# Designing a minibinder for reactive intermediate/imine deaminase

The target is reactive intermediate/imine deaminase.

Target sequence: MSKIGISPPGTKTYAPYTPAVVVGNHVWLSGQINIDAGDDIVSQTKGTLEKIDALLADAGTSKHDLVFVQVLLKTMDFYAPMNEVYGAWLEGVEVKPTRAAFAVDALPADALVEIVVQAVKSD

Starting minibinder: SNLSFSEKMDKFLSFMEDVAKARGKAAYIGDEEYMRKLFKQMFGGTEFSEEDEAEFKRRLKEAAERLRKKYGQ

The two are predicted to dock like this:
Amino acid sequence: MSKIGISPPGTKTYAPYTPAVVVGNHVWLSGQINIDAGDDIVSQTKGTLEKIDALLADAGTSKHDLVFVQVLLKTMDFYAPMNEVYGAWLEGVEVKPTRAAFAVDALPADALVEIVVQAVKSD
Amino acid sequence: SNLSFSEKMDKFLSFMEDVAKARGKAAYIGDEEYMRKLFKQMFGGTEFSEEDEAEFKRRLKEAAERLRKKYGQ
Repeated sequence: MSKIGISPPGTKTYAPYTPAVVVGNHVWLSGQINIDAGDDIVSQTKGTLEKIDALLADAGTSKHDLVFVQVLLKTMDFYAPMNEVYGAWLEGVEVKPTRAAFAVDALPADALVEIVVQAVKSD
Repeated sequence: SNLSFSEKMDKFLSFMEDVAKARGKAAYIGDEEYMRKLFKQMFGGTEFSEEDEAEFKRRLKEAAERLRKKYGQ
């Protein structure tokens, strides 16, 4: 199977990673953060999910094809407000992805949340 | 499998249609450098014959025009 790197023109990466990789019908996204969306967990979760929507589309898929989501939080105090935004984001998705959510010591750029997803494209 | 260049182009452009559909616009299909990079990744770093290079450029231009008309710029 060929490995395809999705890094659309105008995309900047500040570390050695590829925004998304496609192998067959499997799509792998690098962890996404969005500190520019705001300084609170609700704004950063919403902005991060918007970046994920865009990157999935660049790989030819959407949140409807998600199979796994990992939510990395600066503190578990953010779990409930993150979960509210996340739940709203998945409205209309018939089979929601599997998920892990947990707190970490630190995230890049002092982000409050980082989200890692995988999708499997439908034929 | 032993796909012809034209068959590889068919599969490649099908993938680009999926991208345009998912984005709701033609996206970057007109960016020849990016498209060549993706094509070589999908099918291996295959050297293009002169005839294959002409087909690649022609079909990419035709697809970009079609997708822009169908989904917008």

All structures and binding effects here are computed rather than measured, so experiments could tell a different story.

## Y28E

The first candidate puts glutamate in place of the binder's Y28, a loop residue that rests against the target's P8 and P9 and hydrogen-bonds to the backbone of its D58.

Predicted affinity falls sharply, and the binder no longer has a reliable placement. Proline rings make good partners for a flat aromatic side chain. Glutamate probably gives up that fit while bringing a negative charge close to the acidic D58. The starting design stays.

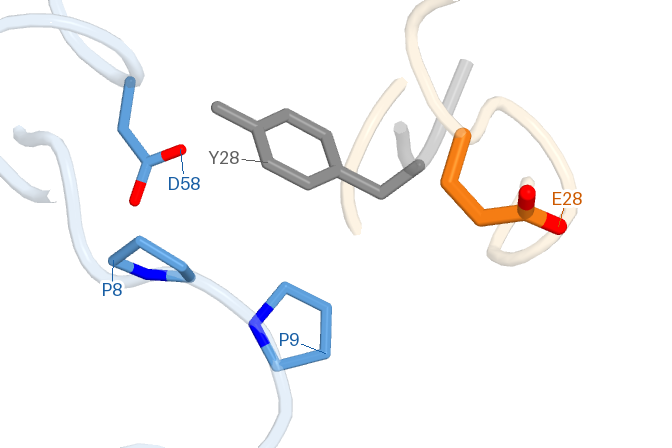
Y28E beside the target's P8, P9 and D58, with the old side chain in gray, the new one in orange and target residues in blue. In every panel, a dashed line is a polar contact in that particular model; the text goes by what most predictions agree on, which may be fewer bonds.

## V19I

V19, on the binder's first helix, leans on the target's D58. Isoleucine keeps its branched, nonpolar character and adds one carbon.

The replacement is predicted to be tolerated, with no clear gain. I19 still touches D58. Elsewhere, the binder's Y28 gains a hydrogen bond to D58, while its F15 loses contact with the target's A59. There seems to be room for the extra carbon but little use for it, and valine stays.

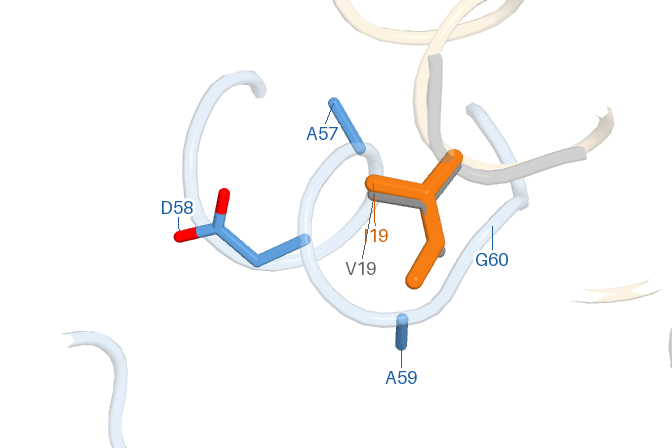
V19I near target residues A57, D58, A59 and G60.

## D18S/Y34I

The binder's D18, on the first helix, only grazes the target's G60. Its Y34, on the second helix, lies along the target's S7, P8 and P9 and hydrogen-bonds to the S7 backbone.

Computed binding goes down steeply, leaving no trustworthy arrangement of the two proteins. Y34I is the likelier culprit, since isoleucine has neither a ring nor a hydroxyl, but this pair cannot separate the two effects. Neither replacement is kept.

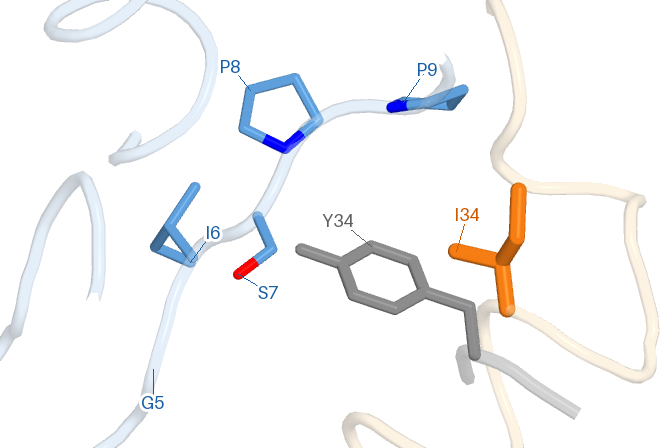
Y34I alongside the target segment from G5 to P9.

## V19I/Y28A

This candidate combines isoleucine at binder position 19, next to the target's D58, with alanine in place of Y28, which contacts the target's P8, P9 and D58.

The pair is predicted to be severely damaging, and the binding position becomes uncertain. Because V19I alone made little difference, suspicion falls on Y28A. Alanine adds no charge, so losing the tyrosine's ring and hydroxyl appears harmful in itself. The starting design remains the best so far.

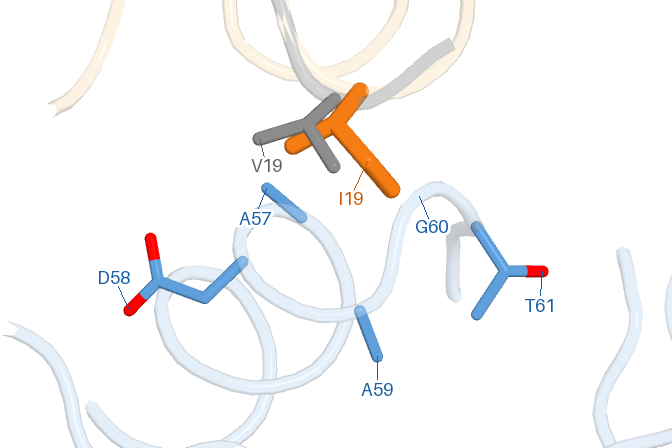
V19I near target residues A57 to T61, with the variant laid onto the earlier design's pose.

## Y34N

Asparagine replaces the binder's Y34, the tyrosine that covers the target's S7, P8 and P9 and bonds to the S7 backbone.

The modelled interface deteriorates badly, with no dependable docking. Asparagine can form hydrogen bonds, but it is probably too short to make this one and too small to cover the prolines. Tyrosine stays.

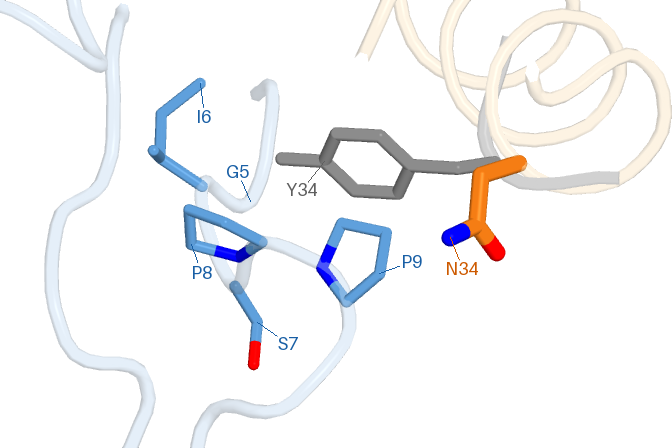
Y34N beside target residues G5 to P9, with the variant superimposed on the earlier design's pose.

## A22N

The binder's A22 sits on the first helix, touching the target's A57. Asparagine gives it more reach and a polar tip.

Predicted affinity rises. N22 keeps the A57 contact and extends to the target's T61, hydrogen-bonding to its backbone. The binder's D18 also settles against the target's G60. Loops often leave backbone groups exposed, and the amide seems to exploit one that alanine could not. A22N is carried forward as the best design so far.

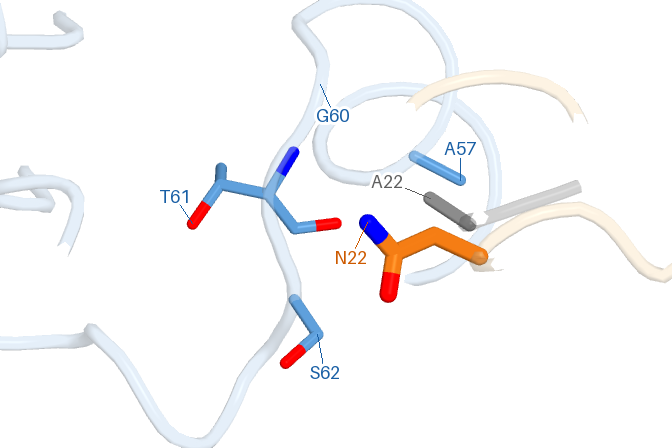
A22N with the target's A57, G60, T61 and S62.

## V19N

With N22 in place, the binder's V19 still rests on the target's D58. Asparagine is similar in size to valine, but polar.

Computed binding drops a long way, and the model cannot place the binder with confidence. Although D58 is charged, its neighbour here seems to need a nonpolar surface, as valine and isoleucine both provide. Asparagine is also less comfortable in a helix. The replacement is dropped.

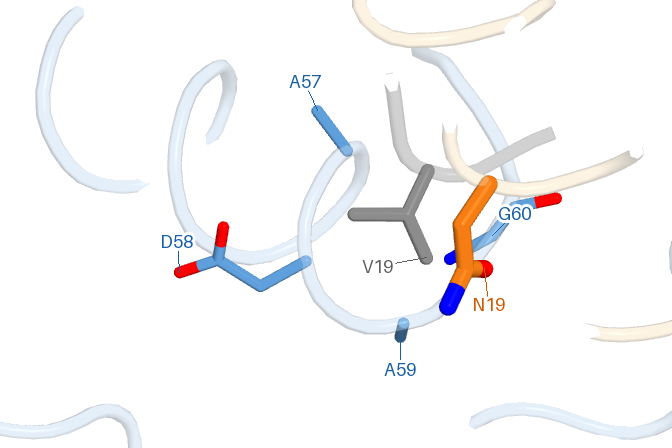
V19N facing the target stretch from A57 to G60.

## Q41Y

Q41, on the binder's second helix, contacts the target's I4 and hydrogen-bonds to the backbone of G5, both in a strand. This candidate makes it tyrosine.

The change is predicted to be highly damaging, and no convincing complex emerges. A large, rigid ring may be unable to fit against the strand while keeping the backbone bond. Glutamine stays.

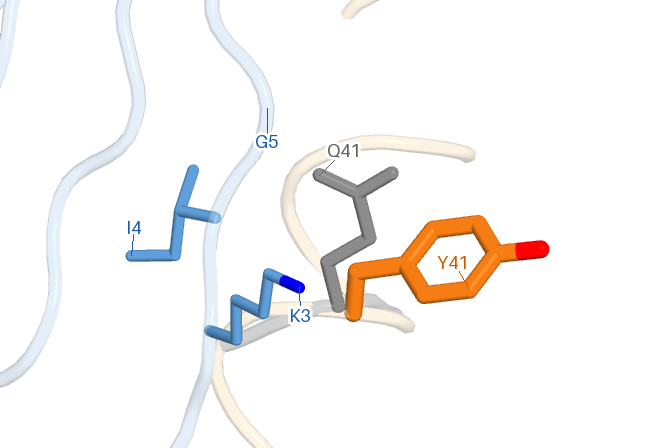
Q41Y by the target's K3, I4 and G5, with the variant overlaid on the earlier design's pose.

## Q41S

Serine offers a small hydroxyl-bearing side chain in place of the binder's Q41, the partner of the target's I4 and G5.

Predicted affinity falls heavily, and the binder's location is left in doubt. Polarity alone does not appear to suffice: serine may be too short to reach the G5 backbone or make much contact with I4. It is not kept.

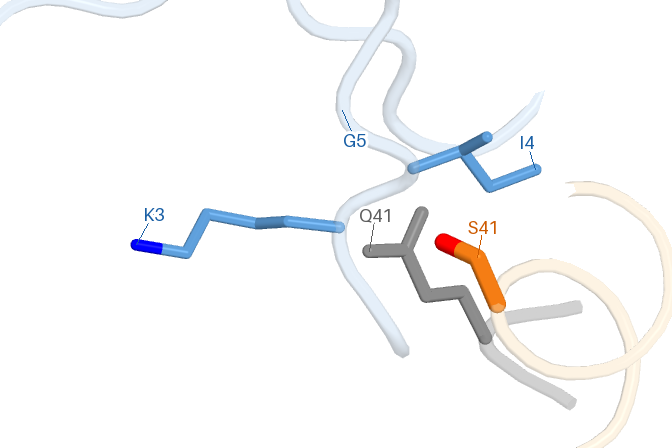
Q41S next to target residues K3, I4 and G5.

## V19R/Q41M

Here arginine replaces the binder's V19, beside the target's D58, and methionine replaces its Q41, beside the target's I4 and G5.

The modelled interface deteriorates severely, without a credible bound arrangement. Arginine could in principle pair with D58, but it is far longer than valine, and the binder's R23 already forms that salt bridge. Methionine has roughly glutamine's length without its hydrogen-bonding amide. Either could be responsible, and both are discarded.

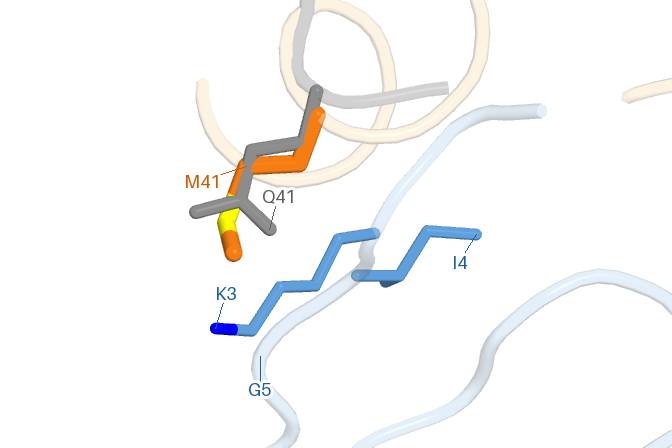
Q41M near the target's K3, I4 and G5, with the variant placed on the earlier design's pose.

## F15L

The binder's F15, on the first helix, lies against the target's A59. Leucine keeps the position hydrophobic but removes the ring.

Computed binding goes down dramatically, and the docking becomes unreliable. The modest contact with A59 does not explain so large a loss. The ring may fill space that leucine cannot, or help hold the binder's own helices together. Phenylalanine stays.

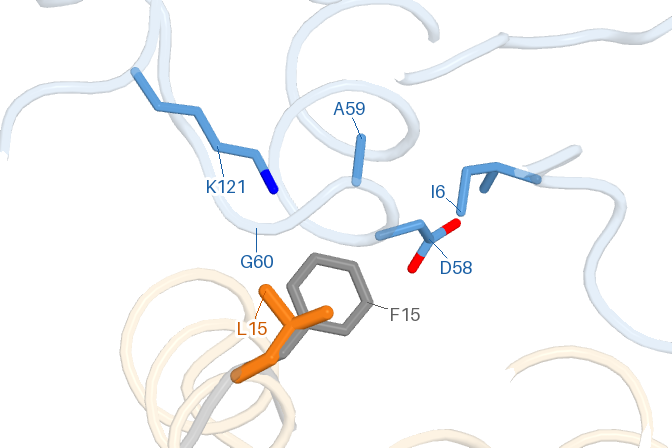
F15L among the target's I6, D58, A59, G60 and K121.

## F15R

Arginine now takes the place of the binder's F15, putting a long, charged side chain next to the target's A59.

This replacement is also predicted to be very damaging, with no well-defined complex. Arginine is large, yet it fails as leucine does, which suggests a need for both bulk and a nonpolar surface. The A22N design remains the best so far.

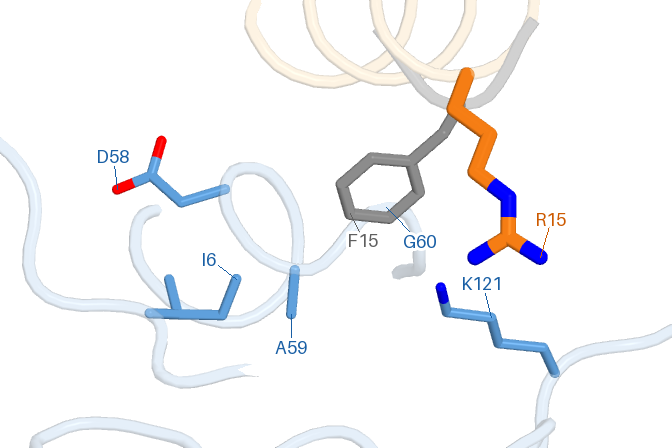
F15R in the neighbourhood of target residues I6, D58, A59, G60 and K121.

## D18Y

In the best design so far, the binder's D18 touches the target's G60. This candidate exchanges the small acid for tyrosine.

Predicted affinity falls substantially. The binder adopts a different pose, with Y18 against the target's K46 and A88, away from its earlier partner. The ring may fit poorly beside G60, or may favor another patch. These new contacts belong to a much poorer model, and aspartate stays.

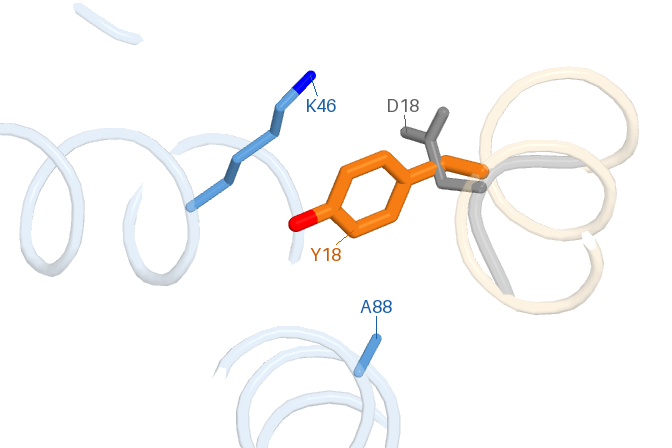
D18Y with the target's K46 and A88, the old binder laid onto the new pose.

## Y34L

Leucine replaces the binder's Y34, offering a nonpolar side chain to the target's S7, P8 and P9, where tyrosine also bonds to the S7 backbone.

The modelled interface deteriorates markedly, and the binder finds no secure position. Hydrophobicity does not seem to be enough, since leucine lacks tyrosine's flat face, reach and hydrogen bond. It is set aside.

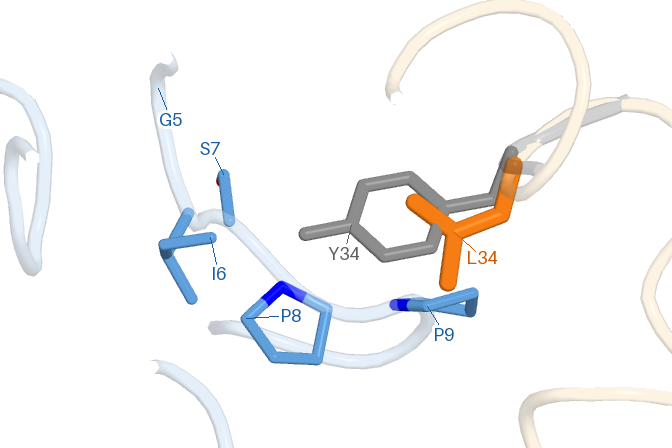
Y34L along target residues G5 to P9, with the variant mapped onto the earlier design's pose.

## Y34F

Phenylalanine keeps the ring that the binder's Y34 presents to the target's S7, P8 and P9. Only the hydroxyl is removed.

Even so, computed binding goes down sharply and the placement turns uncertain. This is the cleanest test of the hydroxyl, and it suggests that the hydrogen bond to the S7 backbone is central to anchoring the binder. Tyrosine is retained.

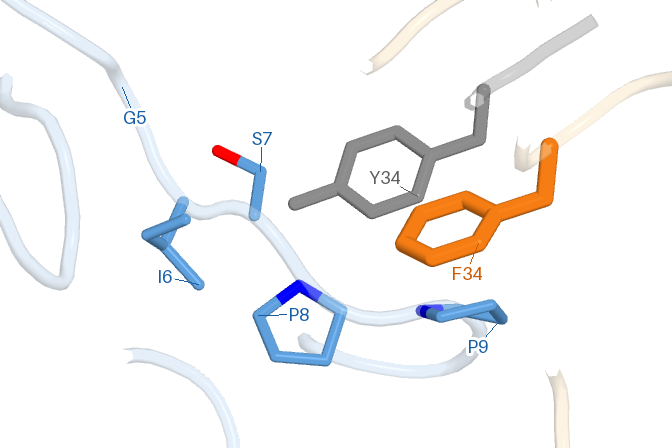
Y34F next to the target's G5, I6, S7, P8 and P9.

## Y34V

This candidate shortens the binder's Y34, which spans the target's S7 to P9, to a valine.

Valine is predicted to be strongly damaging, again with no reliable complex. It can neither bond to the S7 backbone through its side chain nor cover much of the prolines. Taken together, the variants here suggest that the site needs a hydroxyl held at tyrosine's distance from the helix. Y34 stays.

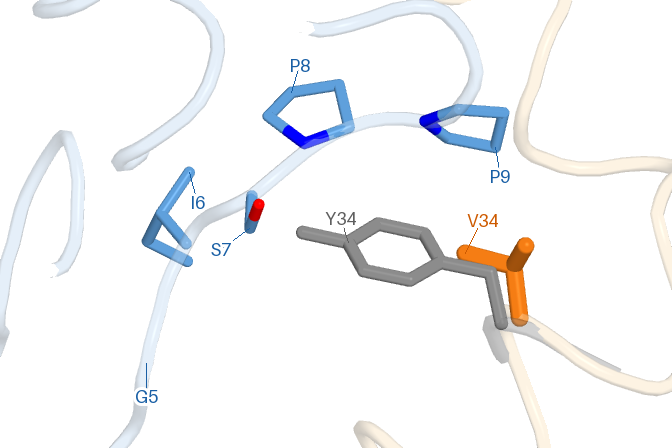
Y34V by target residues G5 to P9, with the variant set onto the earlier design's pose.

## D18N/N22Y

Two neighbours on the binder's first helix change together. D18 touches the target's G60, while N22 contacts its A57 and T61 and hydrogen-bonds to the T61 backbone.

The pair is predicted to be advantageous. N18 keeps the G60 contact with its charge removed. Y22 gives up the hydrogen bond but spreads across the target's A57, G60, T61 and S62. That broader coverage may outweigh the lost bond, though neutralizing position 18 could also contribute, and neither replacement is tested alone. Both are carried forward into the new best design so far.

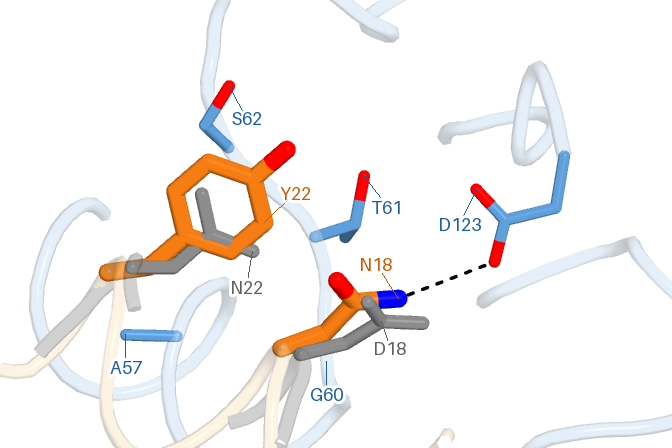
N22Y and D18N with the target's A57, G60, T61, S62 and D123.

## V19N

Asparagine is tried again at the binder's V19, which contacts the target's D58 and now sits near N18 and Y22 on its own helix.

Predicted affinity falls steeply once more, and the binder's position cannot be trusted. The new neighbours do not rescue this replacement, which strengthens the case for a compact nonpolar residue here. Valine stays.

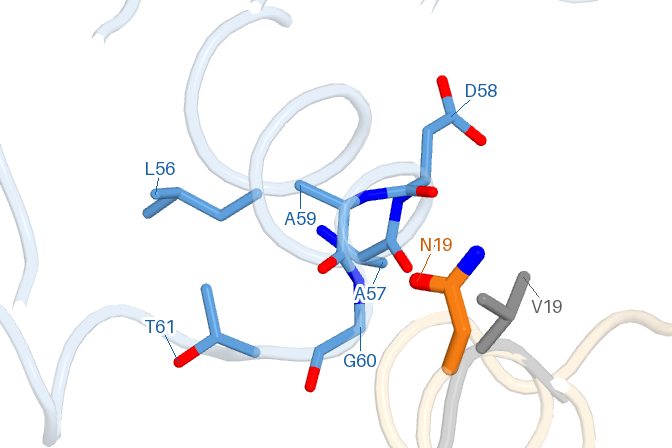
V19N near target residues L56 to T61, with the variant laid over the earlier design's pose.

## Q41D

Aspartate, shorter and negatively charged, replaces the binder's Q41, which touches the target's I4 and bonds to the G5 backbone.

The modelled interface improves. D41 preserves both interactions, and the binder's K37 gains its own hydrogen bond to the G5 backbone. Meanwhile, the binder's R23 loses a contact with the target's A54.

A carboxylate is a good acceptor for a backbone NH, and it may also help orient K37, one helical turn away. Glutamine and aspartate both carry a carbonyl-type oxygen that tyrosine, serine and methionine side chains lack, which could explain the pattern at this position. Q41D is kept.

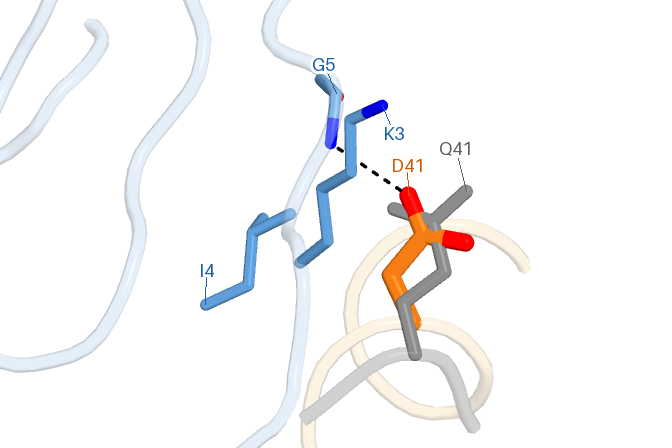
Q41D beside the target's K3, I4 and G5.

## The final design

The best design overall carries D18N/A22Y/Q41D relative to the start. Its predicted binding is far better than the starting design's, and its interface is modelled with confidence.

Final sequence: SNLSFSEKMDKFLSFMENVAKYRGKAAYIGDEEYMRKLFKDMFGGTEFSEEDEAEFKRRLKEAAERLRKKYGQ

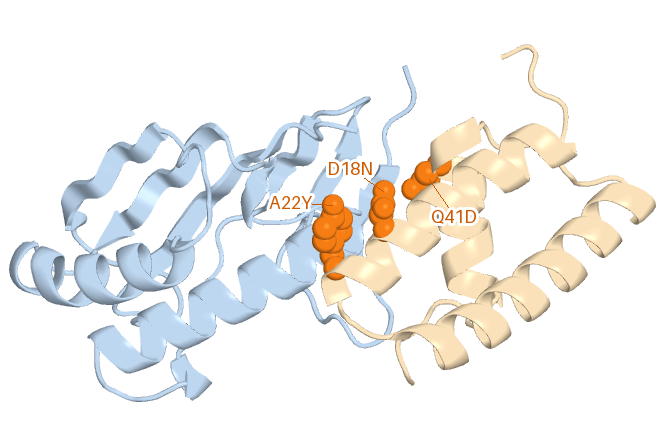
The final complex, with the target in pale blue, the binder in pale orange and the side chains that differ from the start as orange spheres.

## What this target wants from a binder

Around the target's S7, P8 and P9, the predictions favor tyrosines at binder positions 28 and 34. Both rest against the prolines, with Y34 hydrogen-bonding to the S7 backbone and Y28 to the target's D58. Every candidate that replaces either is predicted to bind far worse, even with phenylalanine at 34.

Along the target's A57 to S62, they favor a large nonpolar ring at binder position 15 and a compact hydrophobic residue, valine or isoleucine, at 19. The binder's R23 supplies a salt bridge to the target's D58, although it is never varied. Position 22 has room to grow: asparagine improves on alanine, and tyrosine does better still when paired with a small, neutral N18.

At the target's I4 and G5, the predictions favor a compact hydrogen-bond acceptor at binder position 41, with aspartate the best tried and K37 joining it at the G5 backbone. The binder's M42, also never varied, touches the target's I4 and bonds through its own backbone to S2.

The predictions argue against giving up either anchoring tyrosine, and against leucine or arginine at 15, tyrosine at 18, asparagine at 19, and serine or tyrosine at 41.